# Redesigning a minibinder against replication initiator protein A, one mutation at a time

The target is replication initiator protein A from Eubacteriales, a protein that helps start DNA replication; the chain used here may be one domain of it. The binder is a minibinder of 84 residues.

Target sequence: MGEAQHFPYYYGYESEQFTFYRIPKLLVTDERFQGLSTDAKLLYGLMLDRMSLSLKNGWLDEQGRVYIYFPAEEIMSVLHCRSEKASKLLAELDSKKGIGLIERVRKGQGKPTTIYVKNFAGTPSF

Starting design: GKPPRYNVFTNKNGKIVNVEVDEEEEEEEEEELLGEIEIGAPKGVTLTAENLRAAFEAGMKLALAPRKDRRKLARELSEYYANQ

In silico complex, binder last:
């Protein structure tokens, strides 16, 4: 990862229902994201879509940040890929291993991993 | 001005049936950069991986095309998918 990038979180007051899958054009056109695979860009869009479910379910942390659950098995099913591919795609997006478009937080034994989807192409909060 | 949308619509079976560009005649460069690829499926439809990838790839072609060429490309893609 070159220069550190700190994309903002989505907050509950930014909640909009997604009726379509929407993938920001910048993921495709911006030089910063040319290293992301096509499937990683698509996975990010699927995560944006899943946030509409989170908003309906009230999946907000104590700071009001929207999160999702997206188990690797579901990624494998949706993208028709094996576990190794799903792990690679998550790593491409990850804050620690990759570009920082998602942040994964373990919540303890037996609990699903929380994924924060970062808002790199959204309207700035003022 | 509003950011452009590069729309790819599917039918109930997940096949592409229409490709459109929704953009203003004169856009500021900032609005152009905030454009989005939008994949629309009928309510209640879950796209397969194959159909979702195809729709995304169509949208990417529009996003990567020069602005002056996008409406023509959208029409050509729509005609292509109509004959599939």
């Amino acid at each position: 990862m070159g220069e550190a990038q700190h994309f903002p979180y989505y907050y509950g007051y930014e909640s909009e229902q997604f009726t379509f899958y929407r993938i920001p054009k910048l993921l495709v056109t911006d030089e910063r994201f040319q290293g992301l695979s096509t499937d990683a860009k698509l996975l990010y869009g699927l995560m944006l879509d899943r946030m509409s479910l989170s908003l309906k379910n009230g999946w907000l942390d104590e700071q009001g940040r929207v999160y999702i659950y997206f188990p690797a098995e579901e990624i494998m099913s949706v993208l028709h890929c094996r576990s190794e591919k799903a792990s690679k795609l998550l790593a491409e997006l990850d804050s620690k291993k990759g570009i920082g478009l998602i942040e994964r937080v373990r919540k303890g034994q037996g609990k699903p991993t929380t994924i924060y989807v970062k808002n790199f192409a959204g309207t700035p909060s003022f | 001005g509003k950011p452009p949308r590069y729309n790819v619509f599917t039918n109930k079976n997940g096949k592409i049936v229409n490709v459109e560009v929704d953009e203003e005649e004169e856009e500021e460069e900032e609005e152009e950069l905030l454009g989005e690829i939008e994949i629309g499926a009928p309510k209640g439809v879950t796209l397969t991986a194959e159909n979702l990838r195809a729709a995304f790839e169509a949208g990417m072609k529009l996003a990567l095309a020069p602005r002056k060429d996008r409406r023509k490309l959208a029409r050509e893609l729509s005609e292509y998918y109509a004959n599939q």

All structures and outcomes here are computed predictions; nothing was measured in an assay.

The site on the target combines an edge strand, Phe18 to Pro24, with the start of the helix that follows it, where Lys25, Leu26, Val28 and Thr29 sit. A second helix adds Thr38, Asp39, Lys41 and Leu42, and Leu79 and His80 lie close by. The surface is therefore mixed: greasy patches, two prominent positive charges (Arg22 and Lys25) and one negative charge (Asp39).

The starting design meets it with two main elements. Its strand 3 runs along the target's strand, with backbone hydrogen bonds from Gly35 to Lys25, Ile37 to Ile23 and Ile39 to Tyr21. Its helix 1 supplies Leu52, Phe56, Met60 and Leu64 to the greasy patches, and Arg53 to Asp39. Strand 1 adds Tyr6 and Phe9, and the loop before strand 3 adds Glu32 and Leu33.

Each step makes one mutation in the reference, meaning the best design so far. A mutation is carried forward only if it is predicted to do better.

## Step 1: phenylalanine 9 to tyrosine

Does a hydroxyl group on this strand 1 aromatic ring change anything?

Result: The mutation is predicted to leave binding about unchanged, so the starting design remains the reference. Phe9 packs against the target's Phe20, while Tyr9 packs against Phe18 instead. Both side chains are aromatic, and a likely reason for the tie is that one ring contact simply replaces another.

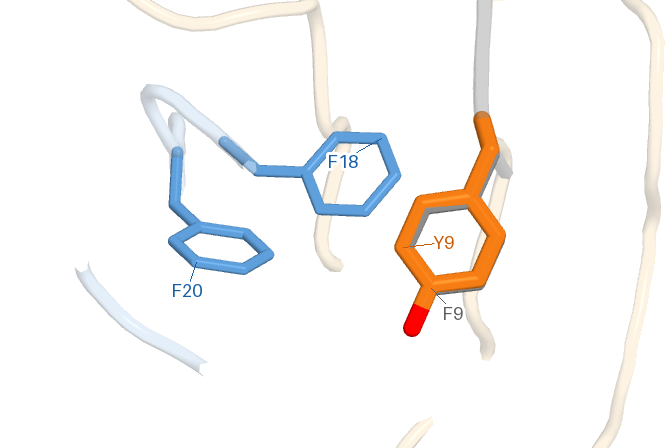
Close-up of phenylalanine 9 to tyrosine, old side chain gray and new one orange, with the target's Phe18 and Phe20 in blue. Each close-up shows one of several predicted models, with close polar atoms joined by dashes; the text follows the consensus of the predictions, so the two can differ.

## Step 2: isoleucine 39 to glutamate

Can strand 3 take a charged side chain at position 39?

Result: The mutation is predicted to impair binding severely, and the reference stays as it was. Ile39 packs on the target's Tyr21 and shares a backbone hydrogen bond with it. With Glu39 the model no longer settles on a trustworthy placement of the binder, so no new contacts can be read. Putting a charge where a greasy side chain met an aromatic ring is probably the cost.

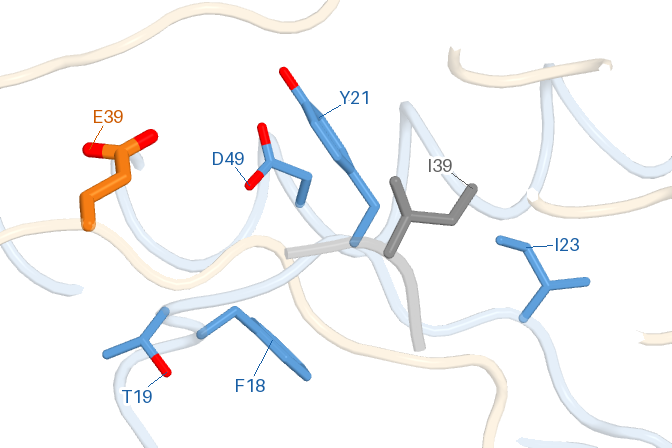
Close-up of isoleucine 39 to glutamate, with the target's Tyr21 and Ile23 among the residues drawn.

## Step 3: arginine 53 to valine

What if the long, positive side chain at position 53 of helix 1 becomes short and greasy?

Result: The mutation is predicted to impair binding severely, and it is not kept. Arg53 forms a salt bridge with the target's Asp39, and its side chain hydrogen-bonds to the backbone of Leu79. Val53 can do neither and only grazes Thr38, Asp39 and Leu42. Elsewhere, Ala63 now packs on Lys25, while Glu32 loses its backbone hydrogen bond to that lysine. The missing polar contacts probably matter most.

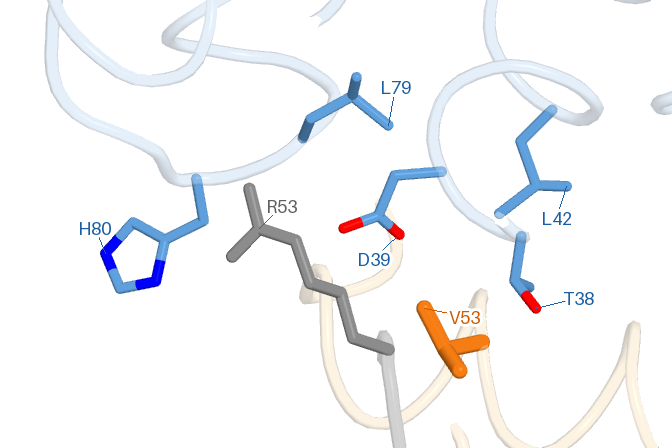
Close-up of arginine 53 to valine, with the target's Thr38, Asp39, Leu42, Leu79 and His80.

## Step 4: alanine 49 to serine

Will helix 1 accept a small polar residue in place of a small greasy one?

Result: The mutation is predicted to impair binding, a plain loss rather than a collapse, and the reference is unchanged. Ala49 packs on the target's Leu79 and His80; Ser49 keeps only the contact with Leu79. Serine is nearly the same size, so its added polarity beside a leucine may be what hurts.

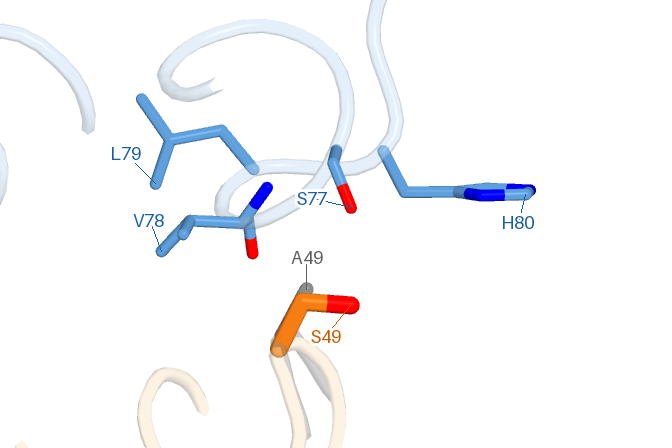
Close-up of alanine 49 to serine, with the target's Ser77, Val78, Leu79 and His80.

## Step 5: leucine 33 to aspartate

Does the loop before strand 3 need a greasy side chain at position 33?

Result: The mutation is predicted to make little difference to binding, so Leu33 stays in the reference. Leucine and aspartate both pack on the target's Leu26. Next door, Glu32 loses its backbone hydrogen bond to Lys25, yet the prediction hardly moves. Position 33 seems to contribute little through its greasiness.

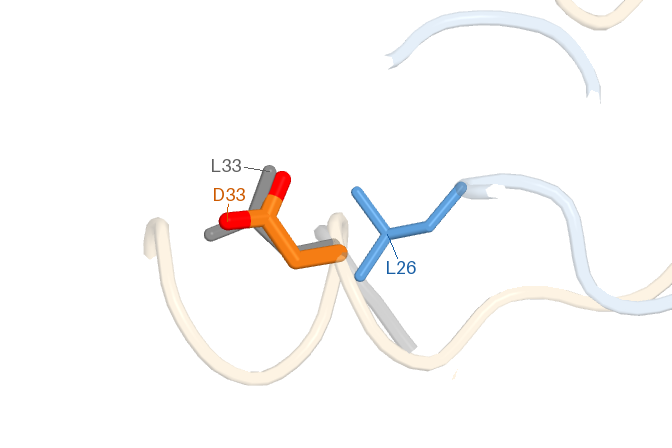
Close-up of leucine 33 to aspartate, with the target's Leu26.

## Step 6: arginine 53 to methionine

If position 53 keeps its length but gives up its charge, is that enough?

Result: The mutation is predicted to impair binding, though less than valine did at this position, and Arg53 is retained. Met53 still packs on the target's Thr38 and Asp39, but the salt bridge with Asp39 and the hydrogen bond to Leu79's backbone are gone. Length may rescue some packing, but an uncharged side chain cannot replace the salt bridge.

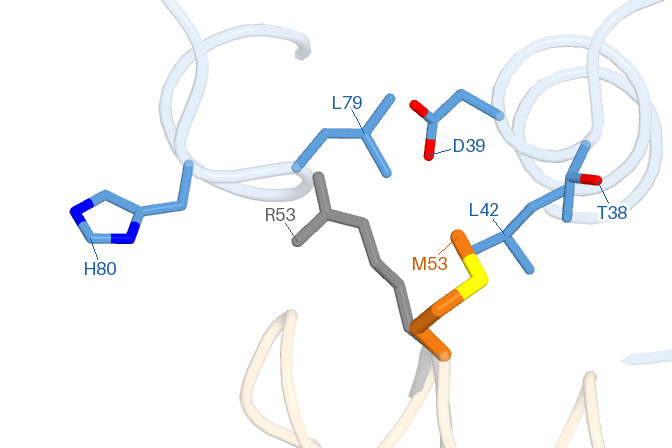
Close-up of arginine 53 to methionine, with the target's Thr38, Asp39, Leu42, Leu79 and His80.

## Step 7: isoleucine 37 to proline

Can proline sit in the middle of strand 3?

Result: The mutation is predicted to impair binding severely, and the reference does not change. Ile37 shares a backbone hydrogen bond with the target's Ile23. Proline has no backbone N-H to offer and fits poorly in strands, which probably explains the damage. The model gives no dependable placement for this variant, so its contacts cannot be compared.

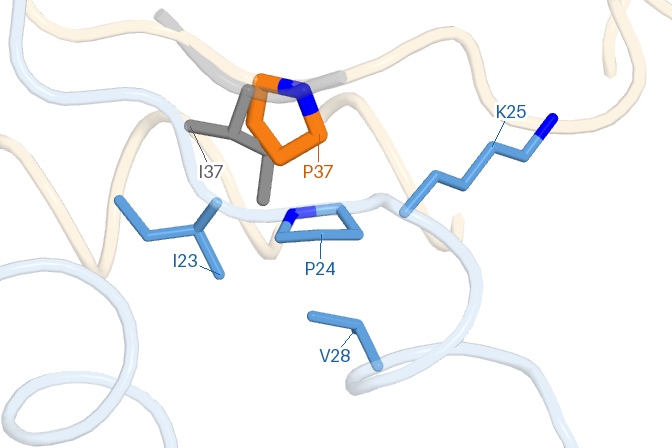
Close-up of isoleucine 37 to proline, with the target's Ile23, Pro24, Lys25 and Val28.

## Step 8: alanine 63 to glutamine

Is there room on helix 1 for a longer, polar side chain at position 63?

Result: The mutation is predicted to impair binding severely, so Ala63 stays. Alanine makes only slight contact with the target's Lys25 and Thr29, whereas Gln63 packs on Lys25, Val28 and Thr29. Meanwhile, Tyr6 loses its hydrogen bond to Lys25. More contact is clearly not better here; the larger side chain may crowd a spot that suits a small one.

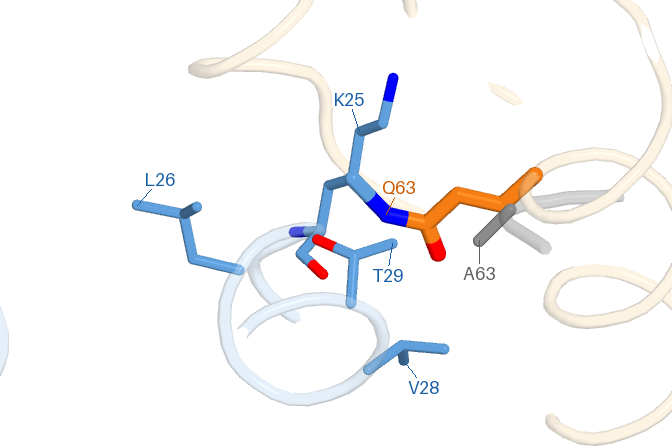
Close-up of alanine 63 to glutamine, with the target's Lys25, Leu26, Val28 and Thr29.

## Step 9: arginine 53 to isoleucine

Does a somewhat larger branched side chain manage better at position 53?

Result: The mutation is predicted to impair binding severely, and arginine keeps its place. Ile53 only skims the target's Asp39 and Leu42, with no salt bridge and no hydrogen bond to Leu79. Ala63 again packs on Lys25, without rescuing the design. As with valine, a greasy side chain probably cannot satisfy Asp39.

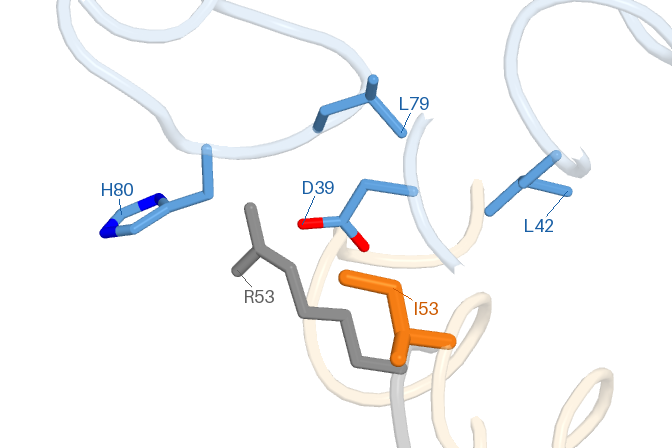
Close-up of arginine 53 to isoleucine, with the target's Asp39, Leu42, Leu79 and His80.

## Step 10: leucine 47 to phenylalanine

Could an aromatic ring do more than leucine in the loop before helix 1?

Result: The mutation is predicted to leave binding much as it was, and the reference stands. Leu47 has only light contact with the target's Tyr21, while Phe47 packs on it properly, and Ala63 gains packing on Lys25. On the other side of the ledger, Phe9 loses Phe20 and Glu36 loses Arg22. These gains and losses may roughly cancel.

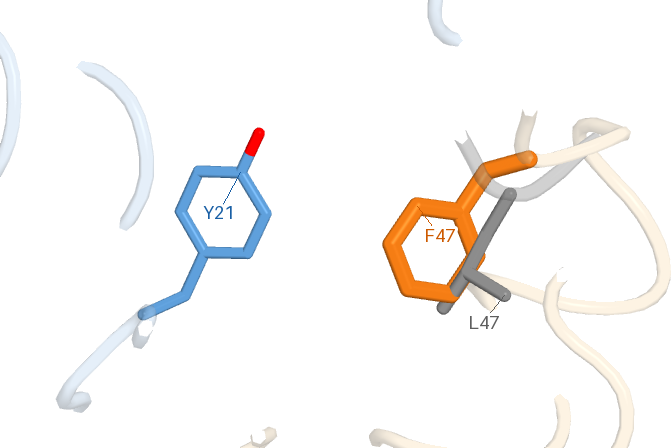
Close-up of leucine 47 to phenylalanine, with the target's Tyr21.

## Step 11: glutamate 38 to aspartate

Does the acidic residue at position 38 of strand 3 need its full length?

Result: The mutation is predicted to have no real effect on binding, so Glu38 remains. Both side chains pack on the target's Phe20 and Arg22, and both form a salt bridge with Arg22. The negative charge is preserved, which is probably why the shorter side chain does as well.

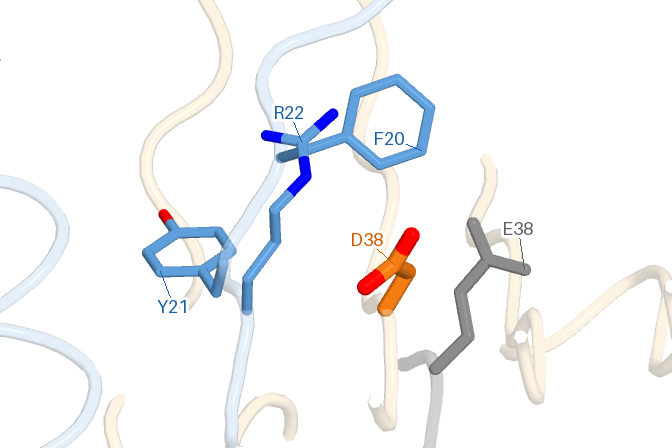
Close-up of glutamate 38 to aspartate, with the target's Phe20, Tyr21 and Arg22.

## Step 12: arginine 53 to aspartate

What if the charge at position 53 is reversed?

Result: The mutation is predicted to impair binding severely, and it is dropped. Asp53 sits near the target's Asp39, so a salt bridge gives way to two negative charges that should repel each other. The hydrogen bond to Leu79's backbone disappears too, as does Glu32's backbone hydrogen bond to Lys25. Ala63 picks up packing on Lys25, as it did with valine and isoleucine.

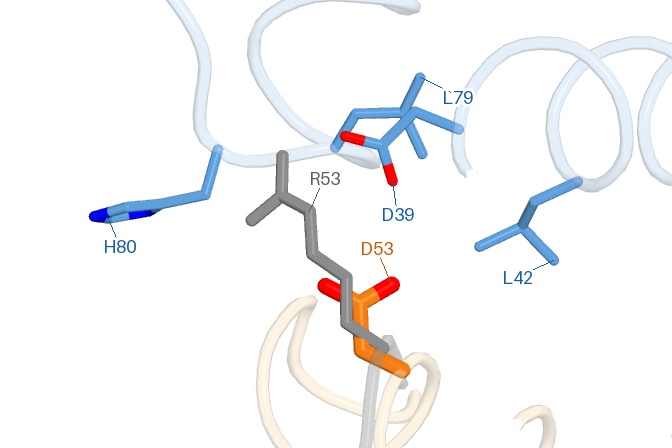
Close-up of arginine 53 to aspartate, with the target's Asp39, Leu42, Leu79 and His80.

## Step 13: glutamate 36 to aspartate

Does shortening the acidic side chain at the start of strand 3 matter?

Result: The mutation is predicted to leave binding about the same, and Glu36 stays in the reference. Either side chain packs on the target's Arg22. Around it, Leu47 gains a backbone hydrogen bond to Tyr21 and Leu33 loses its packing on Leu26. Charge and main contact are both kept, which fits the small effect.

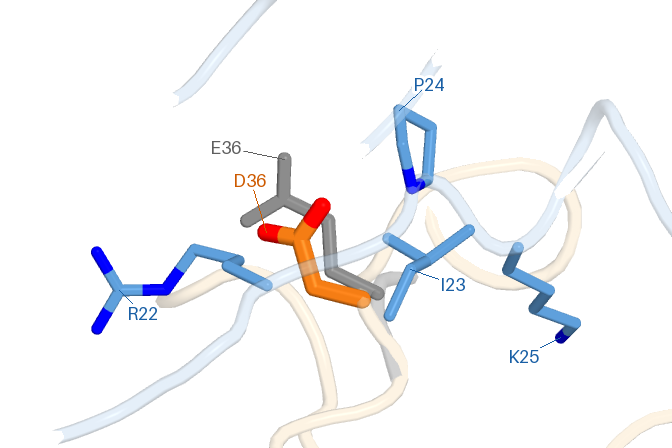
Close-up of glutamate 36 to aspartate, with the target's Arg22, Ile23, Pro24 and Lys25.

## Step 14: isoleucine 37 to leucine

Will a greasy side chain of the same size, but a different shape, serve at position 37?

Result: The mutation is predicted to impair binding, so isoleucine is kept. The contacts do not explain this. Leu37 preserves the backbone hydrogen bond with the target's Ile23 and even adds packing on Lys25. Isoleucine's branching close to the backbone generally suits strands better, which may play a part.

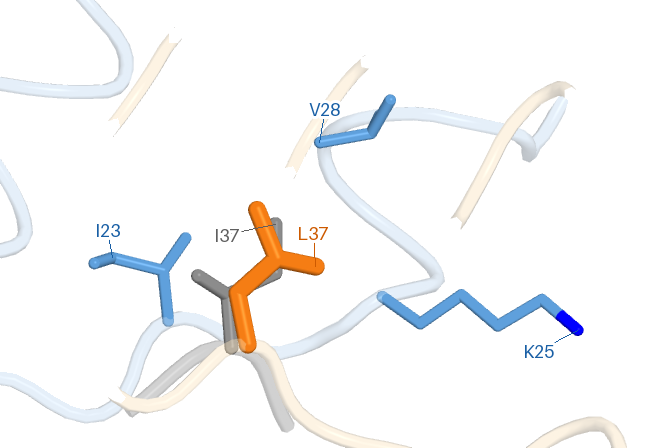
Close-up of isoleucine 37 to leucine, with the target's Ile23, Lys25 and Val28.

## Step 15: arginine 71 to lysine

Does it matter which positive residue occupies position 71 of helix 2?

Result: The mutation is predicted to leave binding essentially unchanged, and the reference keeps Arg71. Neither side chain has a steady contact with the target. With the charge conserved and no partner to lose, little change is to be expected.

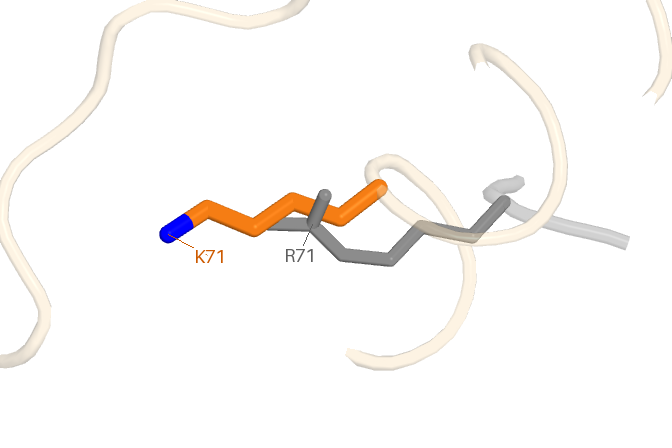
Close-up of arginine 71 to lysine, with no target residue near enough to be drawn.

## Step 16: glutamate 36 to tryptophan

What does a large aromatic side chain do at position 36, in place of an acidic one?

Result: The mutation is predicted to improve binding, and the design with Trp36 becomes the new reference. Glu36 packs only on the target's Arg22. Trp36 keeps that contact and adds Ile23, Pro24, Leu48 and Phe120. Leu47 also gains a backbone hydrogen bond to Tyr21 and Leu33 loses Leu26, but the same two shifts came with aspartate and no benefit. The broad, greasy ring is therefore the likelier source of the gain.

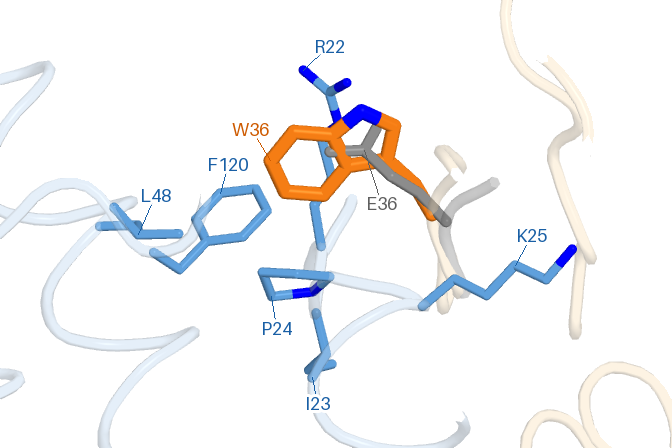
Close-up of glutamate 36 to tryptophan, with the target's Arg22, Ile23, Pro24, Lys25, Leu48 and Phe120.

## Step 17: leucine 34 to arginine

With Trp36 in place, can the neighboring loop take a positive charge at position 34?

Result: The mutation is predicted to make no notable difference to binding, so the Trp36 design remains the reference. Leucine and arginine alike have only marginal contact with the target's Lys25. A position this lightly engaged probably has little influence, even when its charge matches that of the nearby lysine.

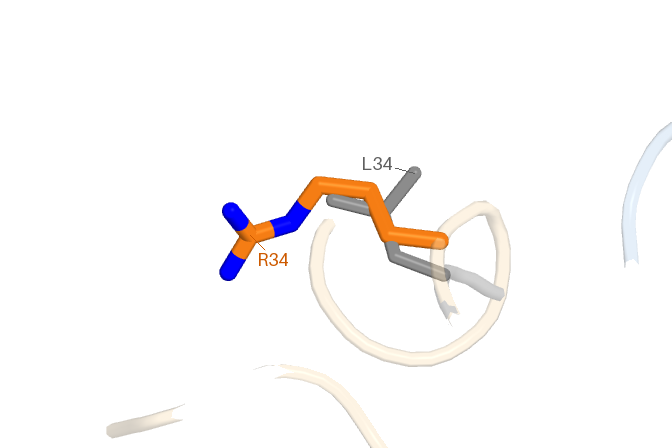
Close-up of leucine 34 to arginine, with no target residue near enough to be drawn.

## Step 18: glutamate 32 to asparagine

What follows when the loop's acidic residue at position 32 becomes neutral?

Result: The mutation is predicted to improve binding, and Asn32 joins Trp36 in the reference. Glu32 has a salt bridge with the target's Lys25 as well as a backbone hydrogen bond to it; Asn32 keeps only the latter. However, the binder's Glu31 now forms a salt bridge with Lys25, so that charge is still answered. Lys43 also gains packing and a salt bridge with the target's Glu16. These new charge pairs may account for the gain, though why Lys43 responds is unclear.

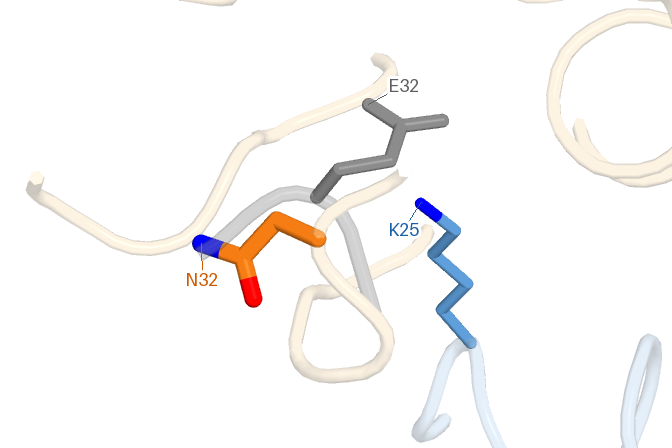
Close-up of glutamate 32 to asparagine, with the target's Lys25.

## The final design

The best design carries two mutations, glutamate 36 to tryptophan and glutamate 32 to asparagine. Together they are predicted to improve binding greatly over the starting design, and the modelled interface is a confident one.

Final design: GKPPRYNVFTNKNGKIVNVEVDEEEEEEEEENLLGWIEIGAPKGVTLTAENLRAAFEAGMKLALAPRKDRRKLARELSEYYANQ

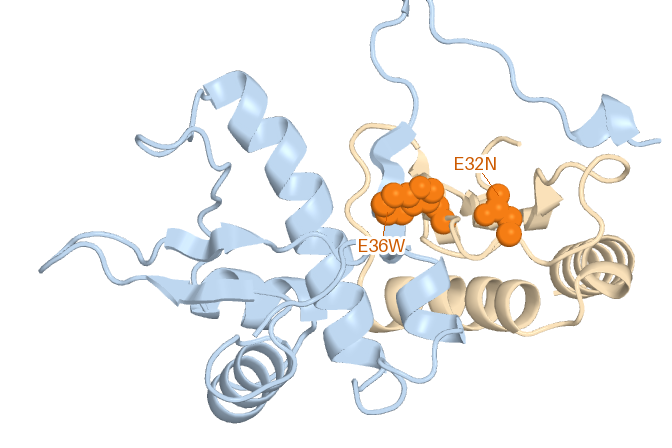
The whole final complex, target pale blue and binder pale orange, with the side chains that differ from the start as orange spheres.

## What this target wants from a binder

The predictions favor a strand laid along the target's own edge strand. Position 37 should stay isoleucine: proline is heavily penalized and even leucine costs something. Position 39 wants a greasy side chain against Tyr21, not a charged one. Position 36 rewards a large aromatic that can cover Ile23, Pro24, Leu48 and Phe120, while a short or long acid there performs alike.

On helix 1, position 53 calls for arginine, which answers Asp39 and reaches Leu79's backbone. Every replacement tried is predicted to be worse, methionine least so and aspartate among the worst. Positions 49 and 63 favor alanine over the polar residues tried. Leu52, Phe56, Met60 and Leu64 fill the greasy patches in the model, but none was varied, so their importance is only inferred.

Arg22 and Lys25 favor acidic partners. Either acid serves at position 38, and Lys25 can apparently be answered from position 31 when position 32 is asparagine. Positions 9, 33, 34, 47 and 71 tolerated the changes tried, which leaves some freedom there. Arg5 and Arg70 still sit near Arg22 and Lys25, like charges that were never tested and could be worth revisiting.

Above all, added contact is no guarantee: glutamine 63 and leucine 37 both touch more of the target, yet both are predicted to bind less well.